The binder covered a stretch of β-strands and loops on the ribosome maturation factor RimM from a Clostridiales bacterium, a surface where hydrophobic side chains mingle with charged ones. All outcomes here are predictions, drawn from computed structures of the complex rather than from measurements.

The target sequence was: MSMELIGVATKPQALKGQFRVKPSILNFKTFKKLDNVTIDSRQYNIESVSIRDTFVIIKLEGVDTCEQAEQFRNKQIFADIEVEVDTSFDLNRFAVIISGENIGNVTNINNFGSKDILTISGSQEIMAPIIDGLIIATDESAKTITMDKNIFESVAVYED

The starting binder, a 71-residue helical miniprotein, was: NNIYKQIYKVLKYIKKMVKKEEVDLDLVEYLLFNAEIVVKNSKELSESSKKELMDLIYDIEKLIEKKEEQQ

Folding the sequences together gives this model.
Amino acid sequence: MSMELIGVATKPQALKGQFRVKPSILNFKTFKKLDNVTIDSRQYNIESVSIRDTFVIIKLEGVDTCEQAEQFRNKQIFADIEVEVDTSFDLNRFAVIISGENIGNVTNINNFGSKDILTISGSQEIMAPIIDGLIIATDESAKTITMDKNIFESVAVYED
Amino acid sequence: NNIYKQIYKVLKYIKKMVKKEEVDLDLVEYLLFNAEIVVKNSKELSESSKKELMDLIYDIEKLIEKKEEQQ
């Protein structure tokens, strides 16, 4: 096992020493499995973890004030973890269905250590990140992805 | 195919996302941060390509800052 970069601390959160972390790993639930982290070569025990869609909130033992949490801003956070490899379907060329309507096909997938960003080509070219709740169902035999309309509309960007 | 073009397309998406009237800025910042990590750590990008992509990232950071002031 080895020390892996799991994120970067950002701004303090609340008044009791919590702070936000921008994760550099795909599975945020990994943070809840940790007993400790390493920052600036010092090990800190974790009191609590709260997971959000795009960041994690961590409370460390002995870090009890906003001033103390501020010292971690922009610091890399490491943990001794096993890298999990997700097996996922190759979604390229799948048809995207929203409210029963085929809106186009996936023509590209970008993954840069974050959420996958799909390019969907139909009457227009659309890009959308796969955020929690976006994909309702995937049917590999039919080659379809069903997406939630409201979530899709909140993140979709159309090419002119 | 070309990692430069792929990152560029993602950054253009993020830039358009910031310009939306209602935008989840935490999502935008998360996507941008991870794109920045990929650019900085890439062994495949030339230094000139890194500079071009980092300039775009900085431009988007300024748009985010302006958007945060309006919200």

Its first helix lay along the target's F112, M127 and V157, and its second reached across V8, T54 and K115. Each variant was compared with the best design so far, the template.

The first variant combined I3L and V38A, and it ranked higher. In helix 1, the leucine grazed the target's F112, where the isoleucine had made no steady contact. In helix 2, the smaller alanine still met that ring, so valine's bulk seemed unnecessary. Neither swap could be credited alone, and both entered the template.

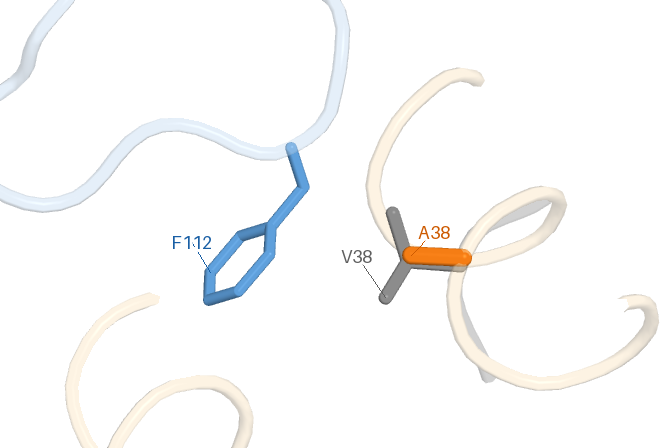
V38A beside the target's F112, with the old side chain gray, the new one orange and target residues blue. The close-ups each come from a single predicted structure, whose polar contacts are dashed; some don't hold up in repeat predictions, and the text doesn't count them.

K9D, K16H and F33M together were predicted to be harmful, and the variant could not be placed reliably on the target. The binder's two lysines had formed salt bridges with the target's E125 and E159, while F33 had rested against its V8, K22 and S24. Removing positive charge near those glutamates, and adding an aspartate, was a plausible cause, as was losing the ring.

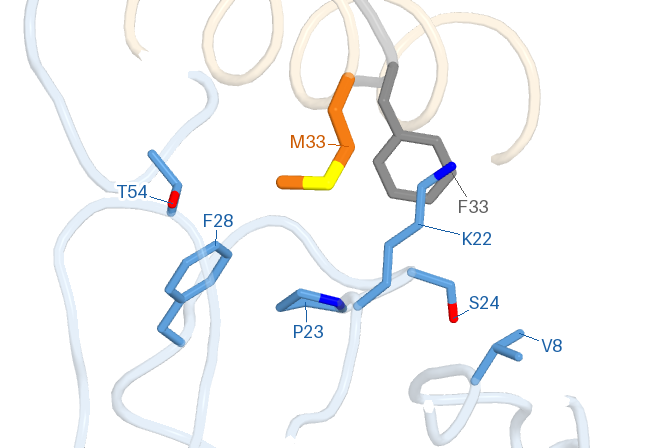
F33M with the target's V8, K22, P23, S24, F28 and T54.

With Q6M and L27K, the design scored far below the template, and its binding mode was uncertain. The binder's Q6 had only brushed the target's N110 and F112, but L27 had sat against T54 and I131. A charge at that largely nonpolar contact was the likelier culprit.

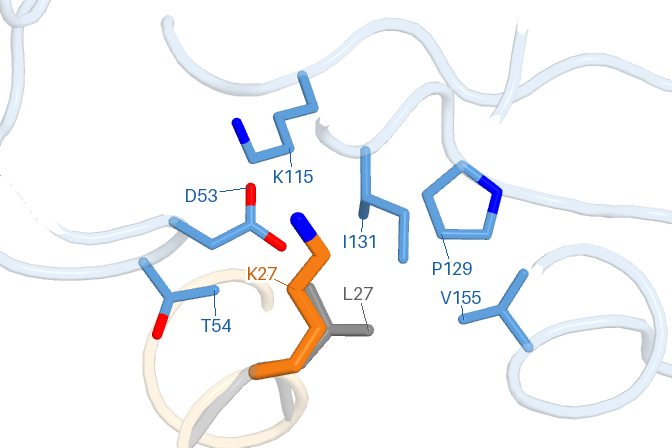
L27K, laid onto the earlier design's pose, with the target's D53, T54, K115, P129, I131 and V155.

The predicted effect of Q6E with M17F was positive. The glutamate hydrogen-bonded to the target's N108 and N110, whose amides are natural donors to a carboxylate. The phenylalanine took over the methionine's contact with the target's V155, offering a broader, stiffer surface. Although the binder's N34 lost touch with the target's G113, both swaps were kept.

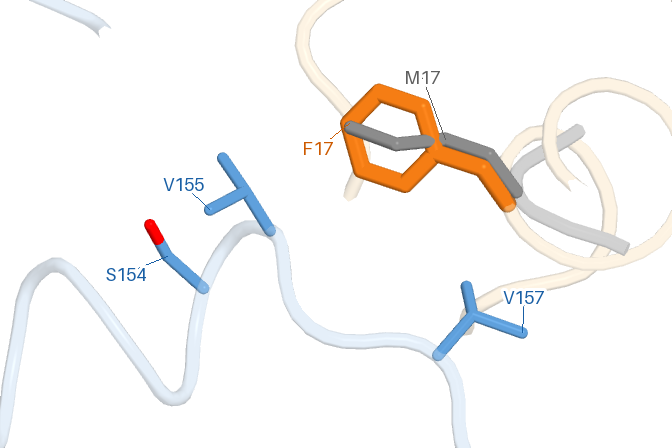
M17F with the target's S154, V155 and V157.

Pairing F17H with L27F gave what was expected to be a much weaker binder, with no dependable docking geometry. Histidine brought a polar ring to the position facing the target's V155, and phenylalanine may have been too bulky for the leucine's place by the target's T54 and I131.

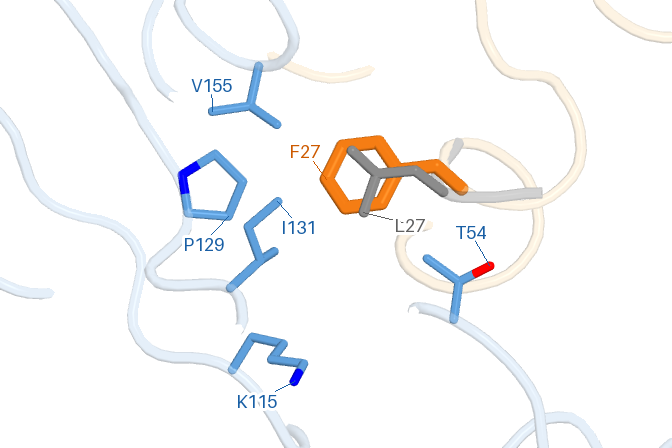
L27F with the target's T54, K115, P129, I131 and V155.

K12R, E22G and A35V ranked higher as a set and were carried forward. None of the original residues had touched the target steadily. Now the arginine joined the binder's K16 in pairing with the target's E159, and the valine added hydrophobic contact with F112, while the loop glycine stayed clear. The binder's L31 and N34 also picked up the target's K115 and G113, respectively. Any gain probably came from several of these additions.

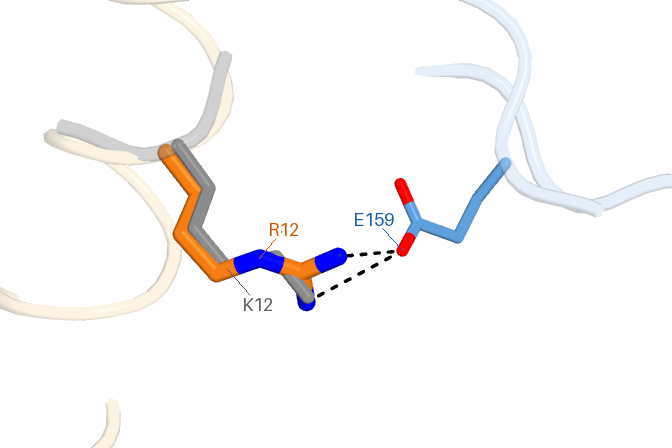
K12R with the target's E159.

For Y30F with N34R, the predicted effect was strongly negative. The tyrosine had nestled among the target's P23, F28, T54, S114 and K115, but the phenylalanine kept only K115 and moved toward S24, I25 and L26. The arginine traded the asparagine's hydrogen bond to the target's P23 backbone for one to the F112 backbone. The binder's D26 also lost its salt bridge to the target's R20, suggesting that helix 2 had shifted, perhaps to accommodate the long arginine.

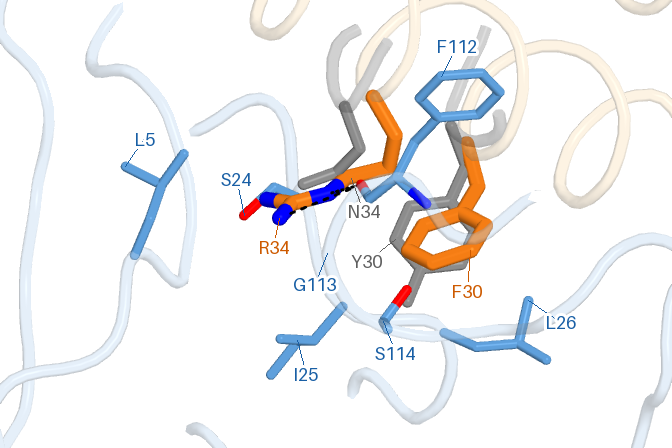
Y30F and N34R with the target's L5, S24, I25, L26, F112, G113 and S114.

A variant carrying I7H, K16L, D26L and I37L ranked lower. The histidine gave up the isoleucine's contact with the target's F112. The leucines at binder positions 16 and 26 forfeited the salt bridges to the target's E159 and R20, though the first still touched V157. Closer contact between the binder's L37 and the target's L5 apparently did not compensate, and the binder's Y30 slipped away from P23 and F28.

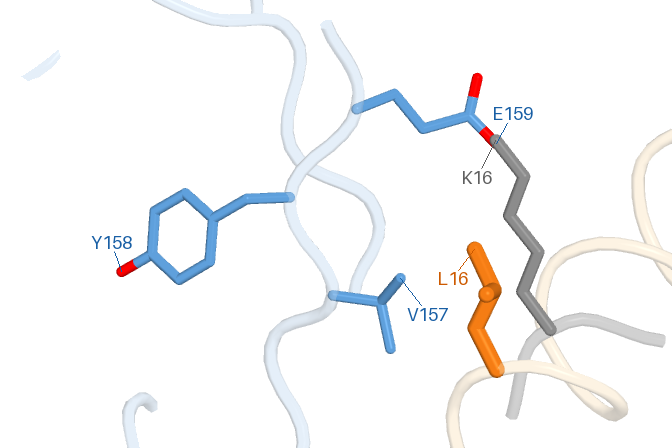
K16L with the target's V157, Y158 and E159.

Y30F, this time with F33W, scored below the template. The tryptophan kept the target's K22 and hydrogen-bonded to the P23 backbone, but lost V8, and the binder's N34 lost its own bond to that backbone. The binder's F30 no longer reached the target's P23 or S114. The larger indole may have crowded its neighbors.

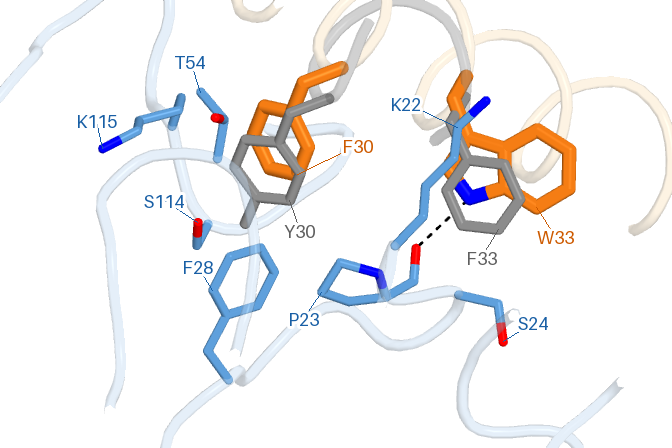
Y30F and F33W with the target's K22, P23, S24, F28, T54, S114 and K115.

Combined with V35L, Y30F was predicted to be harmless, ranking about level with the template, which was retained. The phenylalanine preserved all the tyrosine's contacts, and the leucine met the target's F112 as the valine had. The hydroxyl therefore seemed dispensable, which pointed toward N34R and F33W in the earlier losses.

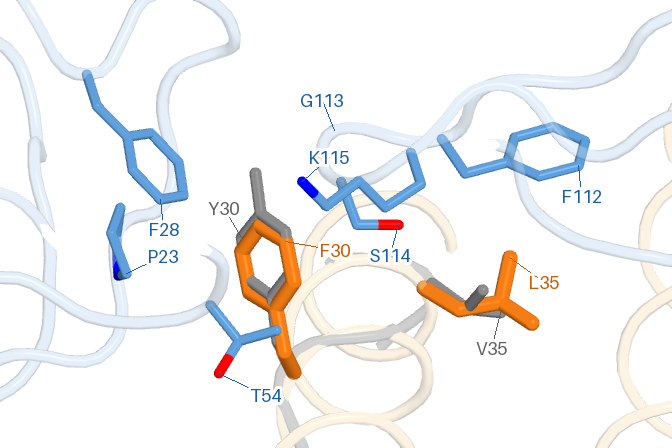
Y30F and V35L with the target's P23, F28, T54, F112, G113, S114 and K115.

K9M, Y13S, K16M and A38M ranked far lower, and no trustworthy arrangement of the complex emerged. The binder's Y13 had spanned the target's M127, P129 and V157 and hydrogen-bonded to the V155 backbone, a reach serine cannot match. Methionines could not reproduce the lysines' salt bridges, and the one at binder position 38 added bulk beside the target's F112. The blame could not be divided among them.

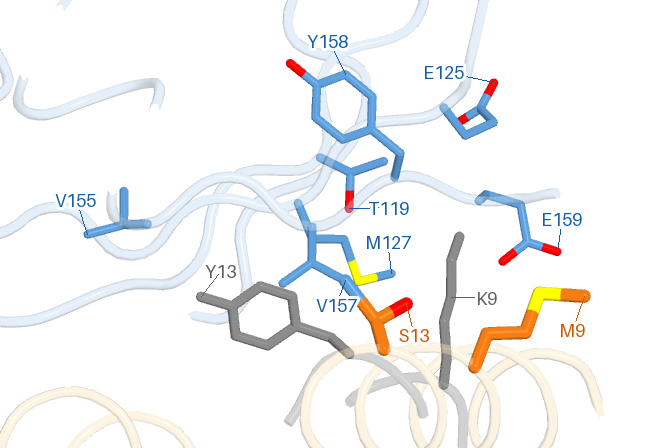
Y13S and K9M with the target's T119, E125, M127, V155, V157, Y158 and E159.

Together, I7M, V23A, E29D and E61K were predicted to be helpful, and the template took them on. The methionine leaned on the target's F112 as the isoleucine had, and the aspartate, like the glutamate, only skimmed the target's K22. Binder positions 23 and 61 made no steady contact before or after. The contacts did not explain the gain.

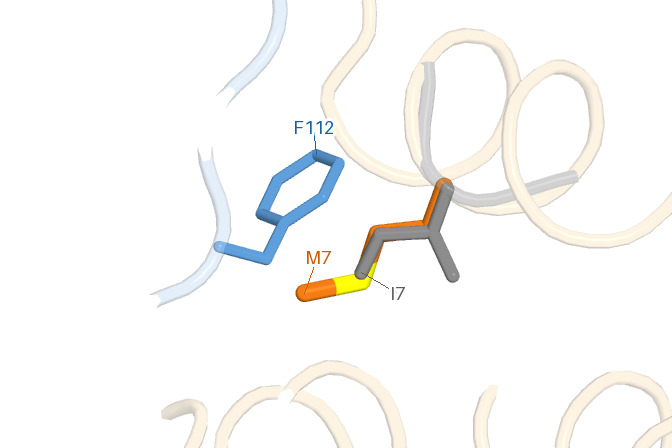
I7M with the target's F112.

L27I, D29E and F33L were expected to make a far weaker binder. The glutamate gained a salt bridge with the target's K22, but the isoleucine lost I131, and the leucine merely brushed P23 and S24, leaving V8 and K22. The binder's K9 and D26 also lost their links to the target's T119 and R20. A new ion pair seemingly could not make up for poorer hydrophobic fit.

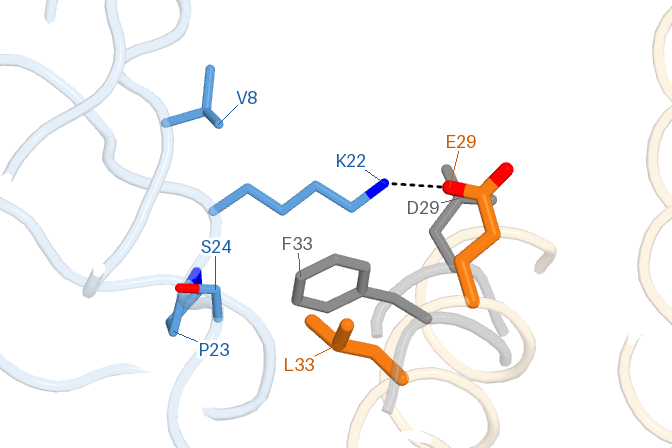
F33L and D29E with the target's V8, K22, P23 and S24.

The variant with M7T, V10L, Y13F and L31A scored far below the template, its position on the target unresolved. Phenylalanine lacked the hydroxyl that probably bonded to the target's V155 backbone, and leucine enlarged a residue tucked among the target's N110, F112 and I117. The other swaps shortened side chains touching the target's F112 and K115. Any of these could have contributed.

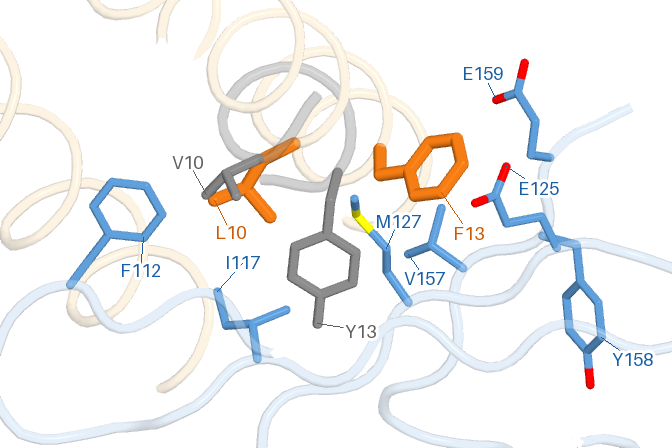
Y13F and V10L with the target's F112, I117, E125, M127, V157, Y158 and E159.

L25T with D59E had essentially no predicted effect, and the template stood. These positions, in the binder's second and third helices, made no steady target contact in either form.

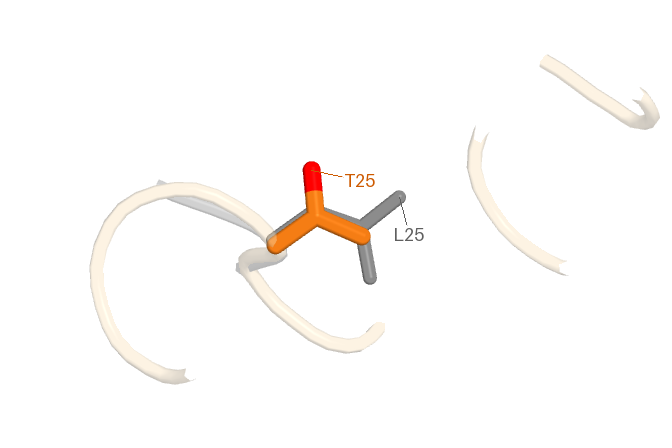
L25T, with no target residue near enough to be drawn.

K9E, F17W, L31I and F33I were predicted to be very harmful. The glutamate lost the lysine's bonds to the target's T119 and E125, presumably repelled by the latter, and the binder's E6 let go of N108 and N110. The binder's I33 kept only the target's K22, and I31 moved from K115 to P129. The tryptophan spread across the target's P129, V155 and V157, but any benefit was masked.

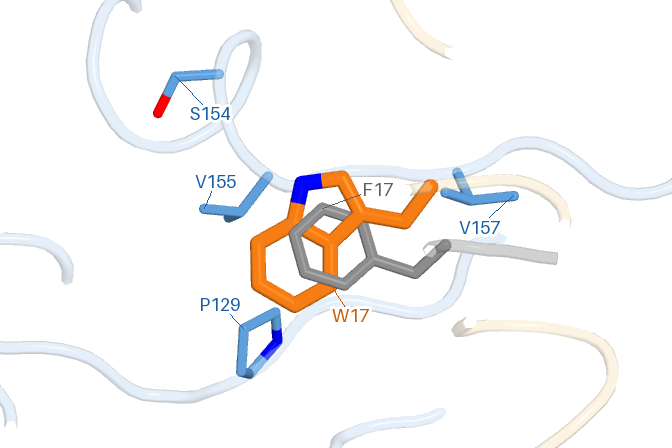
F17W with the target's P129, S154, V155 and V157.

Y13K, K16R, D29Q and N34L ranked much lower and yielded no convincing complex. Lysine put a charge where the tyrosine had covered the target's M127, P129 and V157, and leucine had no side-chain donor for the target's P23 backbone. These seemed costlier than the charge-preserving arginine or the glutamine at the edge of the interface.

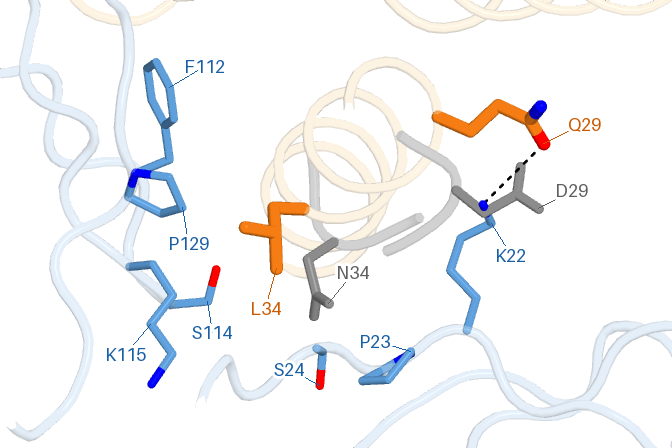
N34L and D29Q with the target's K22, P23, S24, F112, S114, K115 and P129.

The best design overall carried I3L, Q6E, I7M, K12R, M17F, E22G, V23A, E29D, A35V, V38A and E61K. It ranked far above the start, with a confidently predicted interface.

Its sequence was: NNLYKEMYKVLRYIKKFVKKEGADLDLVDYLLFNVEIAVKNSKELSESSKKELMDLIYDIKKLIEKKEEQQ

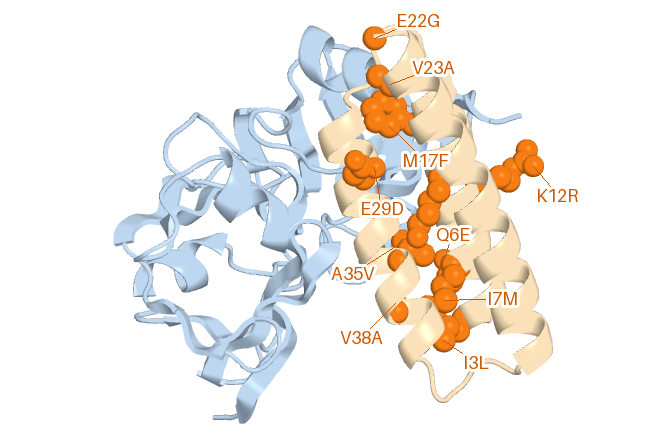
The final complex, with the target pale blue, the binder pale orange and side chains that differ from the start as orange spheres.

Although swaps were always tested in groups, the predictions favored a consistent pattern. Helix 1 did best with positive side chains at 9, 12 and 16 facing the target's E125 and E159, a glutamate at 6 for its asparagines, tyrosine at 13 and phenylalanine at 17. The target's F112 suited nonpolar partners at binder positions 7, 10, 35 and 38. Helix 2 fared best with aspartate at 26 for the target's R20, leucine at 27, tyrosine or phenylalanine at 30, phenylalanine at 33 and asparagine at 34. The predictions argued against neutralizing or reversing the salt-bridging charges, putting polar groups on the hydrophobic contacts, or reshaping the binder's Y13, L27, F33 and N34.